Antibody variants against Candida albicans ribosomal protein eL27

The surface covered by the binder on eL27, a protein of the Candida albicans large ribosomal subunit, consisted of a largely hydrophobic patch of strands, the more polar loops around it, and both ends of the chain. The binder was an antibody Fv with a heavy and a light chain. All structures and binding effects described here were predicted by computation, and none was measured.

Target sequence: MAKFIKSGKVAIVVRGRYAGKKVVIVKPHDEGTKSHPFPHAIVAGIERAPLKVTKKMDAKKVTKRTKVKPFVKLVNYNHLMPTRYSLDVESFKSAVTSEALEEPSQREEAKKVVKKAFEEKHQAGKNKWFFQKLHF

Starting design: VH: EVQLVQSGAEVKKPGSSVKVSCKASGGISSNSMVSWVRQAPGQGLEWMGVIIKFADFINYAQKFQGRVTITADESTSTAYMELSSLRSEDTAVYYCARREIFKTYVYYWGQGTLVTVSS VL: NFMLTQPHSVSESPGKTVTISCTRSSGSRLGFYVQWYQQRPGSAPTTVIYENDKRASGVPDRFSGSIDSSSNSASLTISGLKTEDEADYYCQSQDIIDYREVFGGGTKLTVL

A model of the two together, with the target as the first chain:
Amino acid sequence: MAKFIKSGKVAIVVRGRYAGKKVVIVKPHDEGTKSHPFPHAIVAGIERAPLKVTKKMDAKKVTKRTKVKPFVKLVNYNHLMPTRYSLDVESFKSAVTSEALEEPSQREEAKKVVKKAFEEKHQAGKNKWFFQKLHF
Amino acid sequence: EVQLVQSGAEVKKPGSSVKVSCKASGGISSNSMVSWVRQAPGQGLEWMGVIIKFADFINYAQKFQGRVTITADESTSTAYMELSSLRSEDTAVYYCARREIFKTYVYYWGQGTLVTVSS
Amino acid sequence: NFMLTQPHSVSESPGKTVTISCTRSSGSRLGFYVQWYQQRPGSAPTTVIYENDKRASGVPDRFSGSIDSSSNSASLTISGLKTEDEADYYCQSQDIIDYREVFGGGTKLTVL
């Protein structure tokens, strides 16, 4: 069986401020780290989902409707629920690190890189399930 | 309170299949995960698989891969487990266990379904 | 991969305290929540402890759970032992990495 927890897997946060939000796992720490000695992952997610787009929309309307409010966070494995979906993280993987989350300016830069990547994927019609609002 | 009601006991011949149902009554939300766990006579609990329907996620224990199928009908709050190619070693009580994903790790267990495979 | 190991049986007299251990057999840190179930003969399991140390609804406060991260173990402690506590007890943890349930082998508690 393939591992659920690995880079690029999509999950749902089930506890805390971001409960119910979809995330992608960027960097798993199966054994924890010295500063966080429990299984956890660095994730990138959608705090506020974008609007739908169609092929008939012009570029200006598409840009406005595809804006995403991202977040980046450390999440305890116990608070992640699996999905069968995946999302390519290569374009923002290097910016989203444990170190970046601890530095305010690096954290804001990581969010900007994630935002750009998510908006590009959504505008291209990729990862449709990830960008849909949950309805539960 | 919360109740999980499973289908009744079954006696099966080797090589056949069995399908056990598990219906939640009394207020568990449709946003549940359901695990199936069996217990052979005098033995411990053995996990078979899990379904999280709204997340399109299913995972089976390697031992049962290829023989077990777990499904769920959210509209009736009913989960199903089907085990094929039955052998005498499959004689066990089969349990469903449900928990609400956004609440706690508290599982609610069904009463169990005895499946006897005569050899 | 990882397994949860419990003693096969424990016994103790009414009124006394018993502790049932649950140890992860591999070197990985026990960072997944541990649950404890009680199963009386002929009955389905019921949850007594969830998320390491929280009592399920209706469970007497003489039941308590704990973890020791340094020893990679969890414990169920039952104080003021009663004859009705005689049952099989299972620890369980969810392996989030492979997304499977892991059960200990069970401990038969006898109240003499």

Residues were numbered sequentially along each chain, not by an antibody convention, and binder residues are marked heavy or light. At the start, the heavy chain covered the region around target V14, M81 and F136, while the light chain lay over target F4, I5, Y77 and N78. Each variant was made from and compared with the template, the best design up to that point.

The first variant combined D to I at heavy position 56, T to W at heavy position 104 and I to M at light position 96. The modelled interaction became weaker, and the starting design remained the template. Heavy I56 still touched target R84 but lacked the aspartate's hydrogen bond to target Y85. Light M96 shifted from target F4 and I5 toward N78. Heavy W104 reached target V14 and M81 and bonded to the N78 backbone, where threonine had only grazed target R15. These gains apparently did not offset the losses, although no single mutation could be blamed.

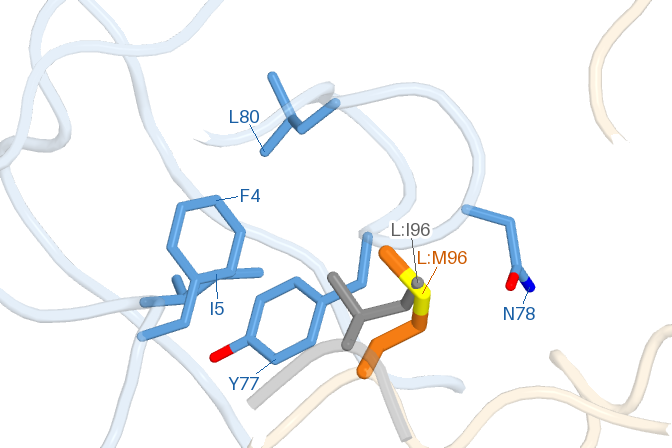
I to M at light position 96 beside target F4, I5, Y77 and N78, with the old side chain gray, the new one orange and target residues blue. Dashes in these pictures mark polar contacts in a single prediction; the discussion ignores those that don't recur across predictions.

The next variant carried only F to I at heavy position 54. It strengthened the modelled interaction and became the template. Phenylalanine had rested against target M81 and F136, whereas isoleucine sat against L134 and F136 at the target's C terminus. Light Y99 gained contact with target M81, while heavy I52 lost target P82 and light R29 lost target P37. The smaller hydrophobic side chain may have fitted the C-terminal residues better than the ring had.

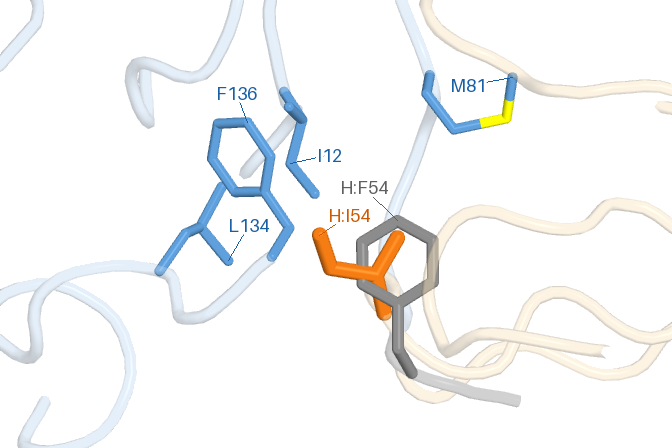
F to I at heavy position 54, with target I12, M81, L134 and F136.

S to L at heavy position 29, T to S at heavy position 104 and D to Y at light position 98 were then made together. The modelled interaction grew stronger, and all three were carried forward. Light D98 had only brushed target K3 and F4, but tyrosine lay along target M1, A2 and K3. Light R100 also reached target M1, and heavy D56 gained a hydrogen bond to target W129. Heavy position 29 still had no stable contact, and heavy position 104 stayed at the fringe of target R15. Better coverage of the N terminus was a plausible cause, but the tyrosine was not tested alone.

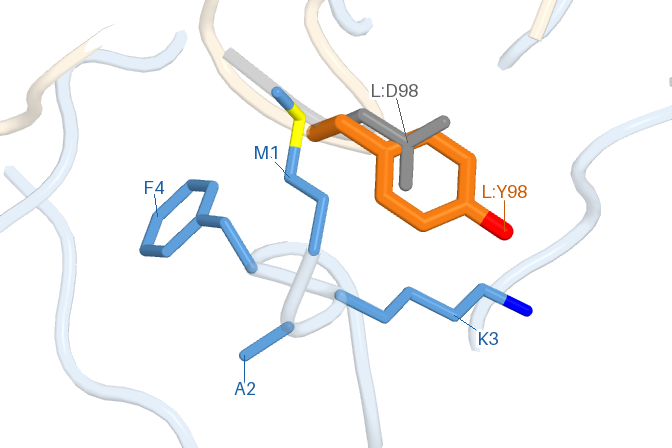
D to Y at light position 98, with target M1, A2, K3 and F4.

With S to R at heavy position 30, F to Y at light position 32 and R to V at light position 100, the modelled interaction was about the same, and the template was kept. Unlike serine, heavy R30 reached target H135 and bonded to its backbone, but neighbouring heavy N31 lost target F136, possibly cancelling the benefit. Light Y32 preserved the ring contacts with target P39 and Y77, and light V100 still met target M1.

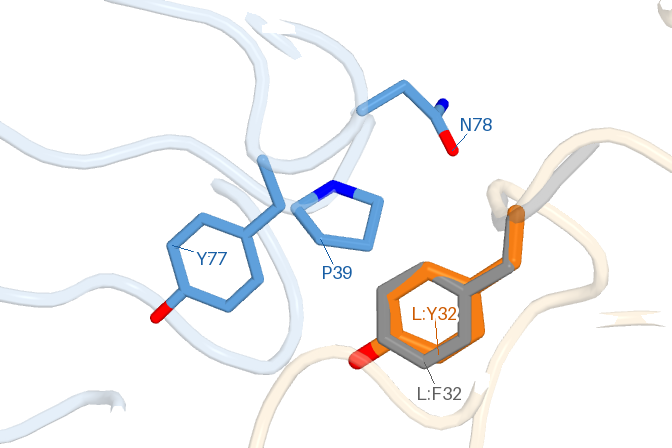
F to Y at light position 32, with target P39, Y77 and N78.

Another variant introduced F to Q at heavy position 102, F to S at light position 32 and Y to L at light position 98. Its modelled interaction was slightly weaker, so it was set aside. Heavy F102 had spanned target I12, V14, G20 and F136, of which glutamine retained only F136. Light S32 gave up target P39 and Y77, and light L98 kept only target M1. Removing aromatic rings from these mostly nonpolar surfaces probably explained the decline, though it was small and could not be divided among them.

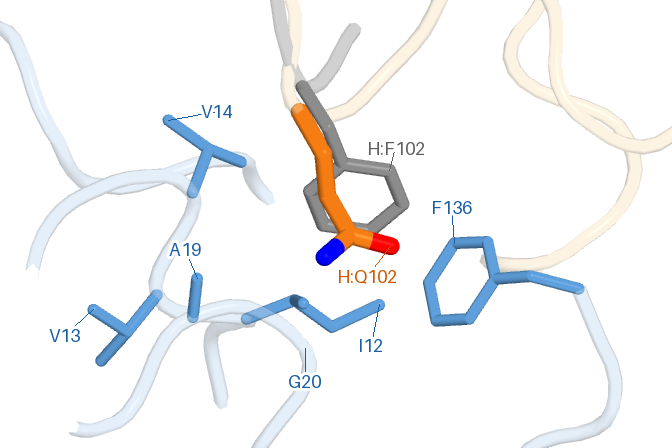
F to Q at heavy position 102, with target I12, V14, G20 and F136.

Pairing M to V at heavy position 33 with I to Q at light position 97 left the modelled interaction essentially unchanged, and neither was kept. Valine made fuller contact with target M81. Glutamine exchanged contact with target Y77 for a hydrogen bond to target D30, while its backbone remained bonded to target F4 and I5. Such main-chain bonds need no particular side chain, which may explain the tolerance.

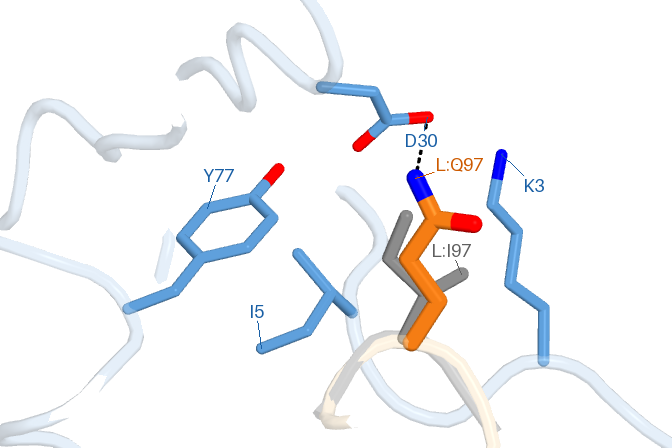
I to Q at light position 97, with target K3, I5, D30 and Y77.

I to L at heavy position 54 was tried with S to Y at light position 28. The modelled interaction held steady, as did the template. Leucine met target L134 and F136 just as its isomer had. At light position 28, a hydrogen bond to target E31 gave way to tyrosine contacts with target D30 and E31, apparently an even trade.

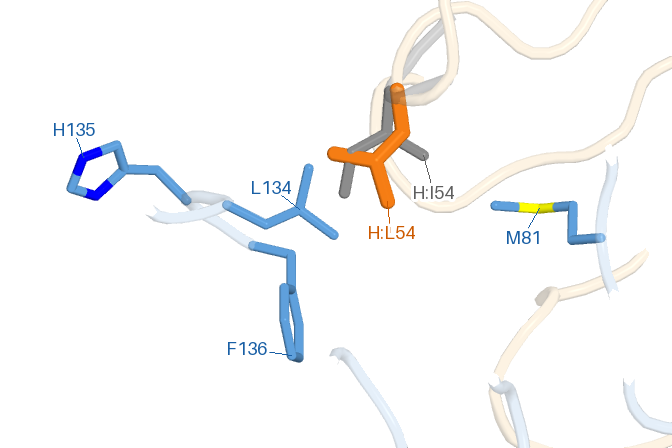
I to L at heavy position 54, with target M81, L134, H135 and F136.

On its own, I to L at light position 96 made no appreciable difference to the modelled interaction and was not adopted. The side chain kept target Y77 and exchanged target I5 for N78, suggesting that either aliphatic shape suited this site.

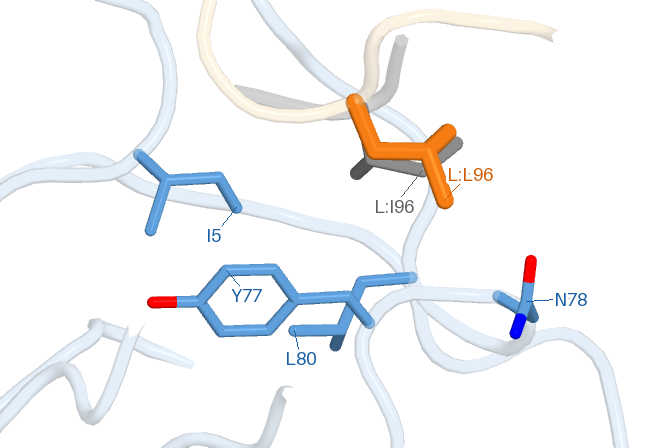
I to L at light position 96, with target I5, Y77, N78 and L80.

S to R at heavy position 30 and F to Y at light position 32 were next tested as a pair. The modelled interaction stayed level with that of the template, which was retained. Arginine again bonded to the backbone of target H135, and tyrosine again covered target P39 and Y77. Heavy N31 gained a bond to the backbone of target F136, but both it and heavy I54 lost their packing against that residue. Contacts at the C terminus thus seemed rearranged without net benefit.

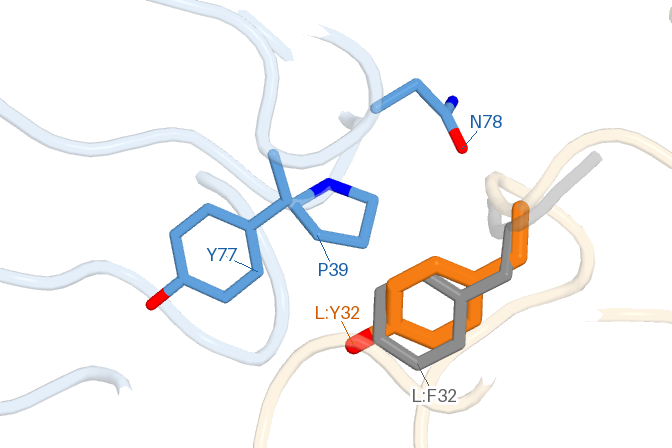
F to Y at light position 32, beside target P39, Y77 and N78.

After I to V at heavy position 52 and I to G at light position 96, the modelled interaction was much as before, and the template stood. Valine kept target M81 but no longer reached P82, while heavy A55 gained contact with target M81. Glycine left little contact with target I5 and Y77. Either the light I96 side chain contributed little, or changes elsewhere made up for its removal.

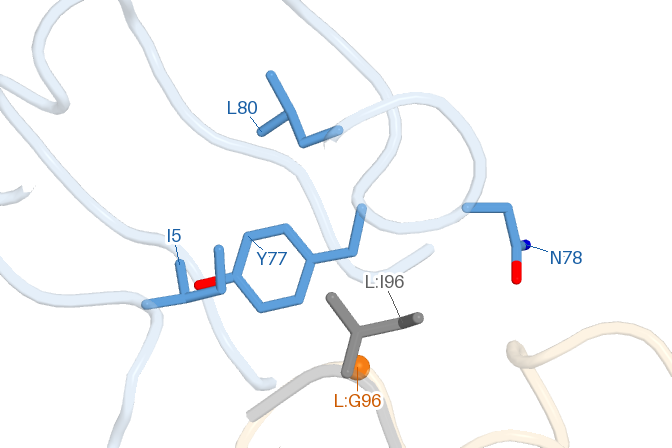
I to G at light position 96, with target I5, Y77, N78 and L80.

Combining I to L at heavy position 54 with E to S at light position 51 weakened the modelled interaction slightly, and the pair was dropped. Leucine retained target L134 and F136. Serine lost the glutamate's salt bridge to target R15, which now lay near the similarly charged heavy R99. Because heavy L54 had been tolerated in an earlier variant, the missing negative charge was the likelier cause.

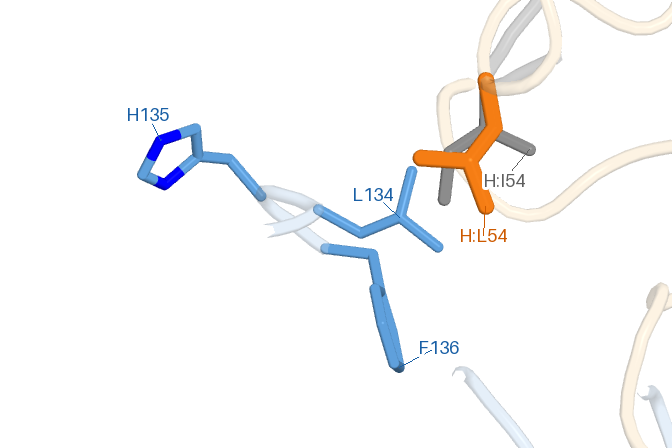
I to L at heavy position 54, with target L134, H135 and F136.

A light-chain variant carried Y to F at position 33, I to L at position 96 and Y to E at position 98. No clear change in the modelled interaction followed, and the template was kept. Lacking the hydroxyl, light F33 lost the hydrogen bond to target H79, but it kept its packing and backbone bond with target N78. Light L96 again moved from target I5 to N78. Light E98 touched only target M1, which suggested that the tyrosine's wider coverage of the N terminus was not essential.

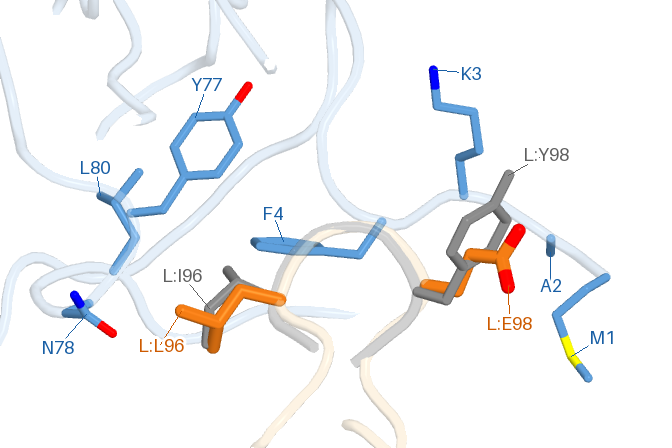
I to L at light position 96 and Y to E at light position 98, with target M1, A2, K3, F4, Y77 and N78.

S to R at heavy position 30 was then combined with I to V at heavy position 52. The modelled interaction became slightly stronger, and this variant took over as the template. Arginine lay against target H135 and bonded to its backbone, where serine had made no stable contact. Valine kept target M81 and released P82. Nearby, heavy A55 and F57 both gained target M81, and heavy F57 also reached target F4, so the smaller side chain may have let this loop settle closer. Each mutation had appeared with other partners without benefit, and neither could be credited alone.

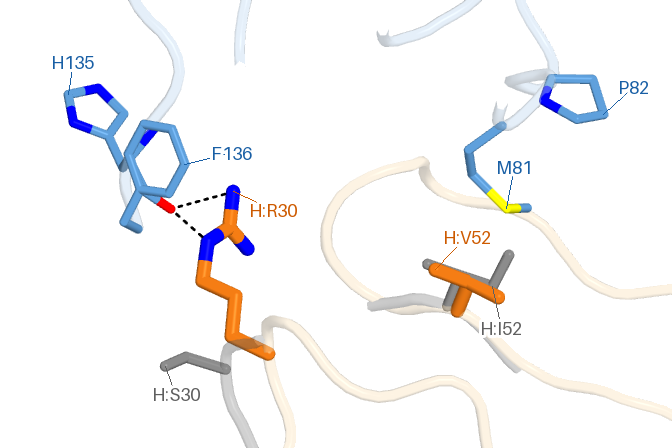
I to V at heavy position 52 and S to R at heavy position 30, with target M81, P82, H135 and F136.

On this template, the light chain received S to K at position 28, I to T at position 97 and Y to E at position 98. The modelled interaction remained comparable, and none was adopted. Lysine lost the serine's hydrogen bond to target E31, and glutamate again reached only target M1. Threonine gave up target D30 and Y77 but preserved the backbone bonds to target F4 and I5. New contacts of heavy N31 with target F136 and light R29 with target P37 may have compensated.

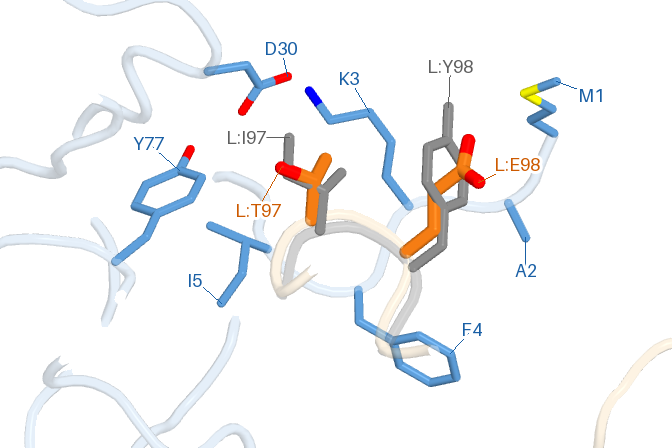
I to T at light position 97 and Y to E at light position 98, with target M1 through I5, D30 and Y77.

V to F at heavy position 52, F to N at light position 32 and I to Y at light position 96 together left the modelled interaction about equal to the template's, and were not retained. Heavy F52 extended beyond target M81 to I12 and P82. Light N32 lost most of the ring's contact with target P39 and Y77, while light Y96 kept target Y77 and formed a hydrogen bond to N78. Gains and losses may have balanced, but the contacts did not settle this.

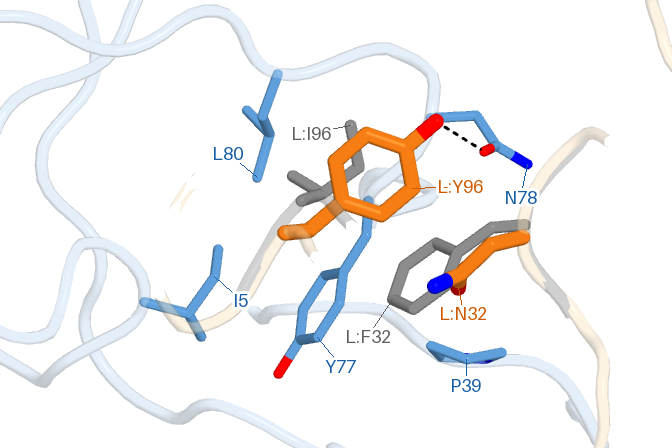
I to Y at light position 96 and F to N at light position 32, with target I5, P39, Y77 and N78.

The best design overall carried S to L at position 29, S to R at position 30, I to V at position 52, F to I at position 54 and T to S at position 104 in the heavy chain, with D to Y at position 98 in the light chain. Its modelled interaction was far stronger than that of the starting design, and its interface was predicted with confidence.

Final design: VH: EVQLVQSGAEVKKPGSSVKVSCKASGGILRNSMVSWVRQAPGQGLEWMGVIVKIADFINYAQKFQGRVTITADESTSTAYMELSSLRSEDTAVYYCARREIFKSYVYYWGQGTLVTVSS VL: NFMLTQPHSVSESPGKTVTISCTRSSGSRLGFYVQWYQQRPGSAPTTVIYENDKRASGVPDRFSGSIDSSSNSASLTISGLKTEDEADYYCQSQDIIYYREVFGGGTKLTVL

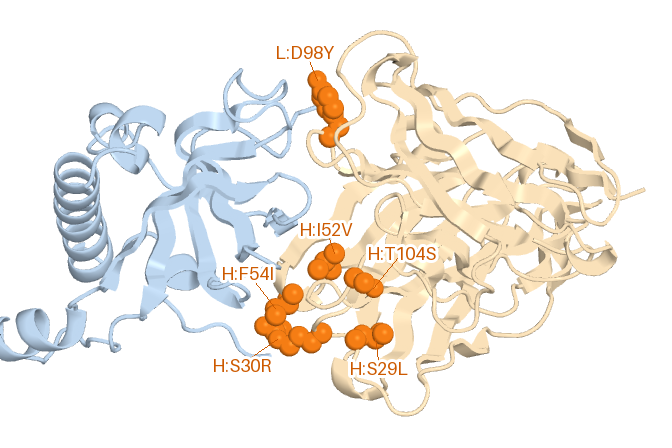
The final complex, with the target pale blue, the binder pale orange and side chains that differ from the start as orange spheres.

Overall, the predictions favored hydrophobic coverage of target V14, M81 and the C terminus. The clearest preference was for an aliphatic side chain over phenylalanine at heavy position 54, where isoleucine helped on its own and leucine was tolerated. Heavy F57, I101 and F102 and light Y99 covered the adjoining patch, and heavy R30 with V52 added a small benefit as a pair. Around this core, the favored designs kept acidic residues at light position 51, facing target R15, and at heavy position 56, bonded to target Y85 and W129. They also kept backbone bonds from light position 97 to target F4 and I5 and from light position 33 to target N78. Tyrosine at light position 98 covered the N terminus most fully but was replaceable, and light positions 28, 32, 96 and 97 accepted varied side chains. With the caution that the evidence came from combined mutations, the predictions argued against removing either acidic residue or stripping several aromatic contacts at once, including that of heavy F102.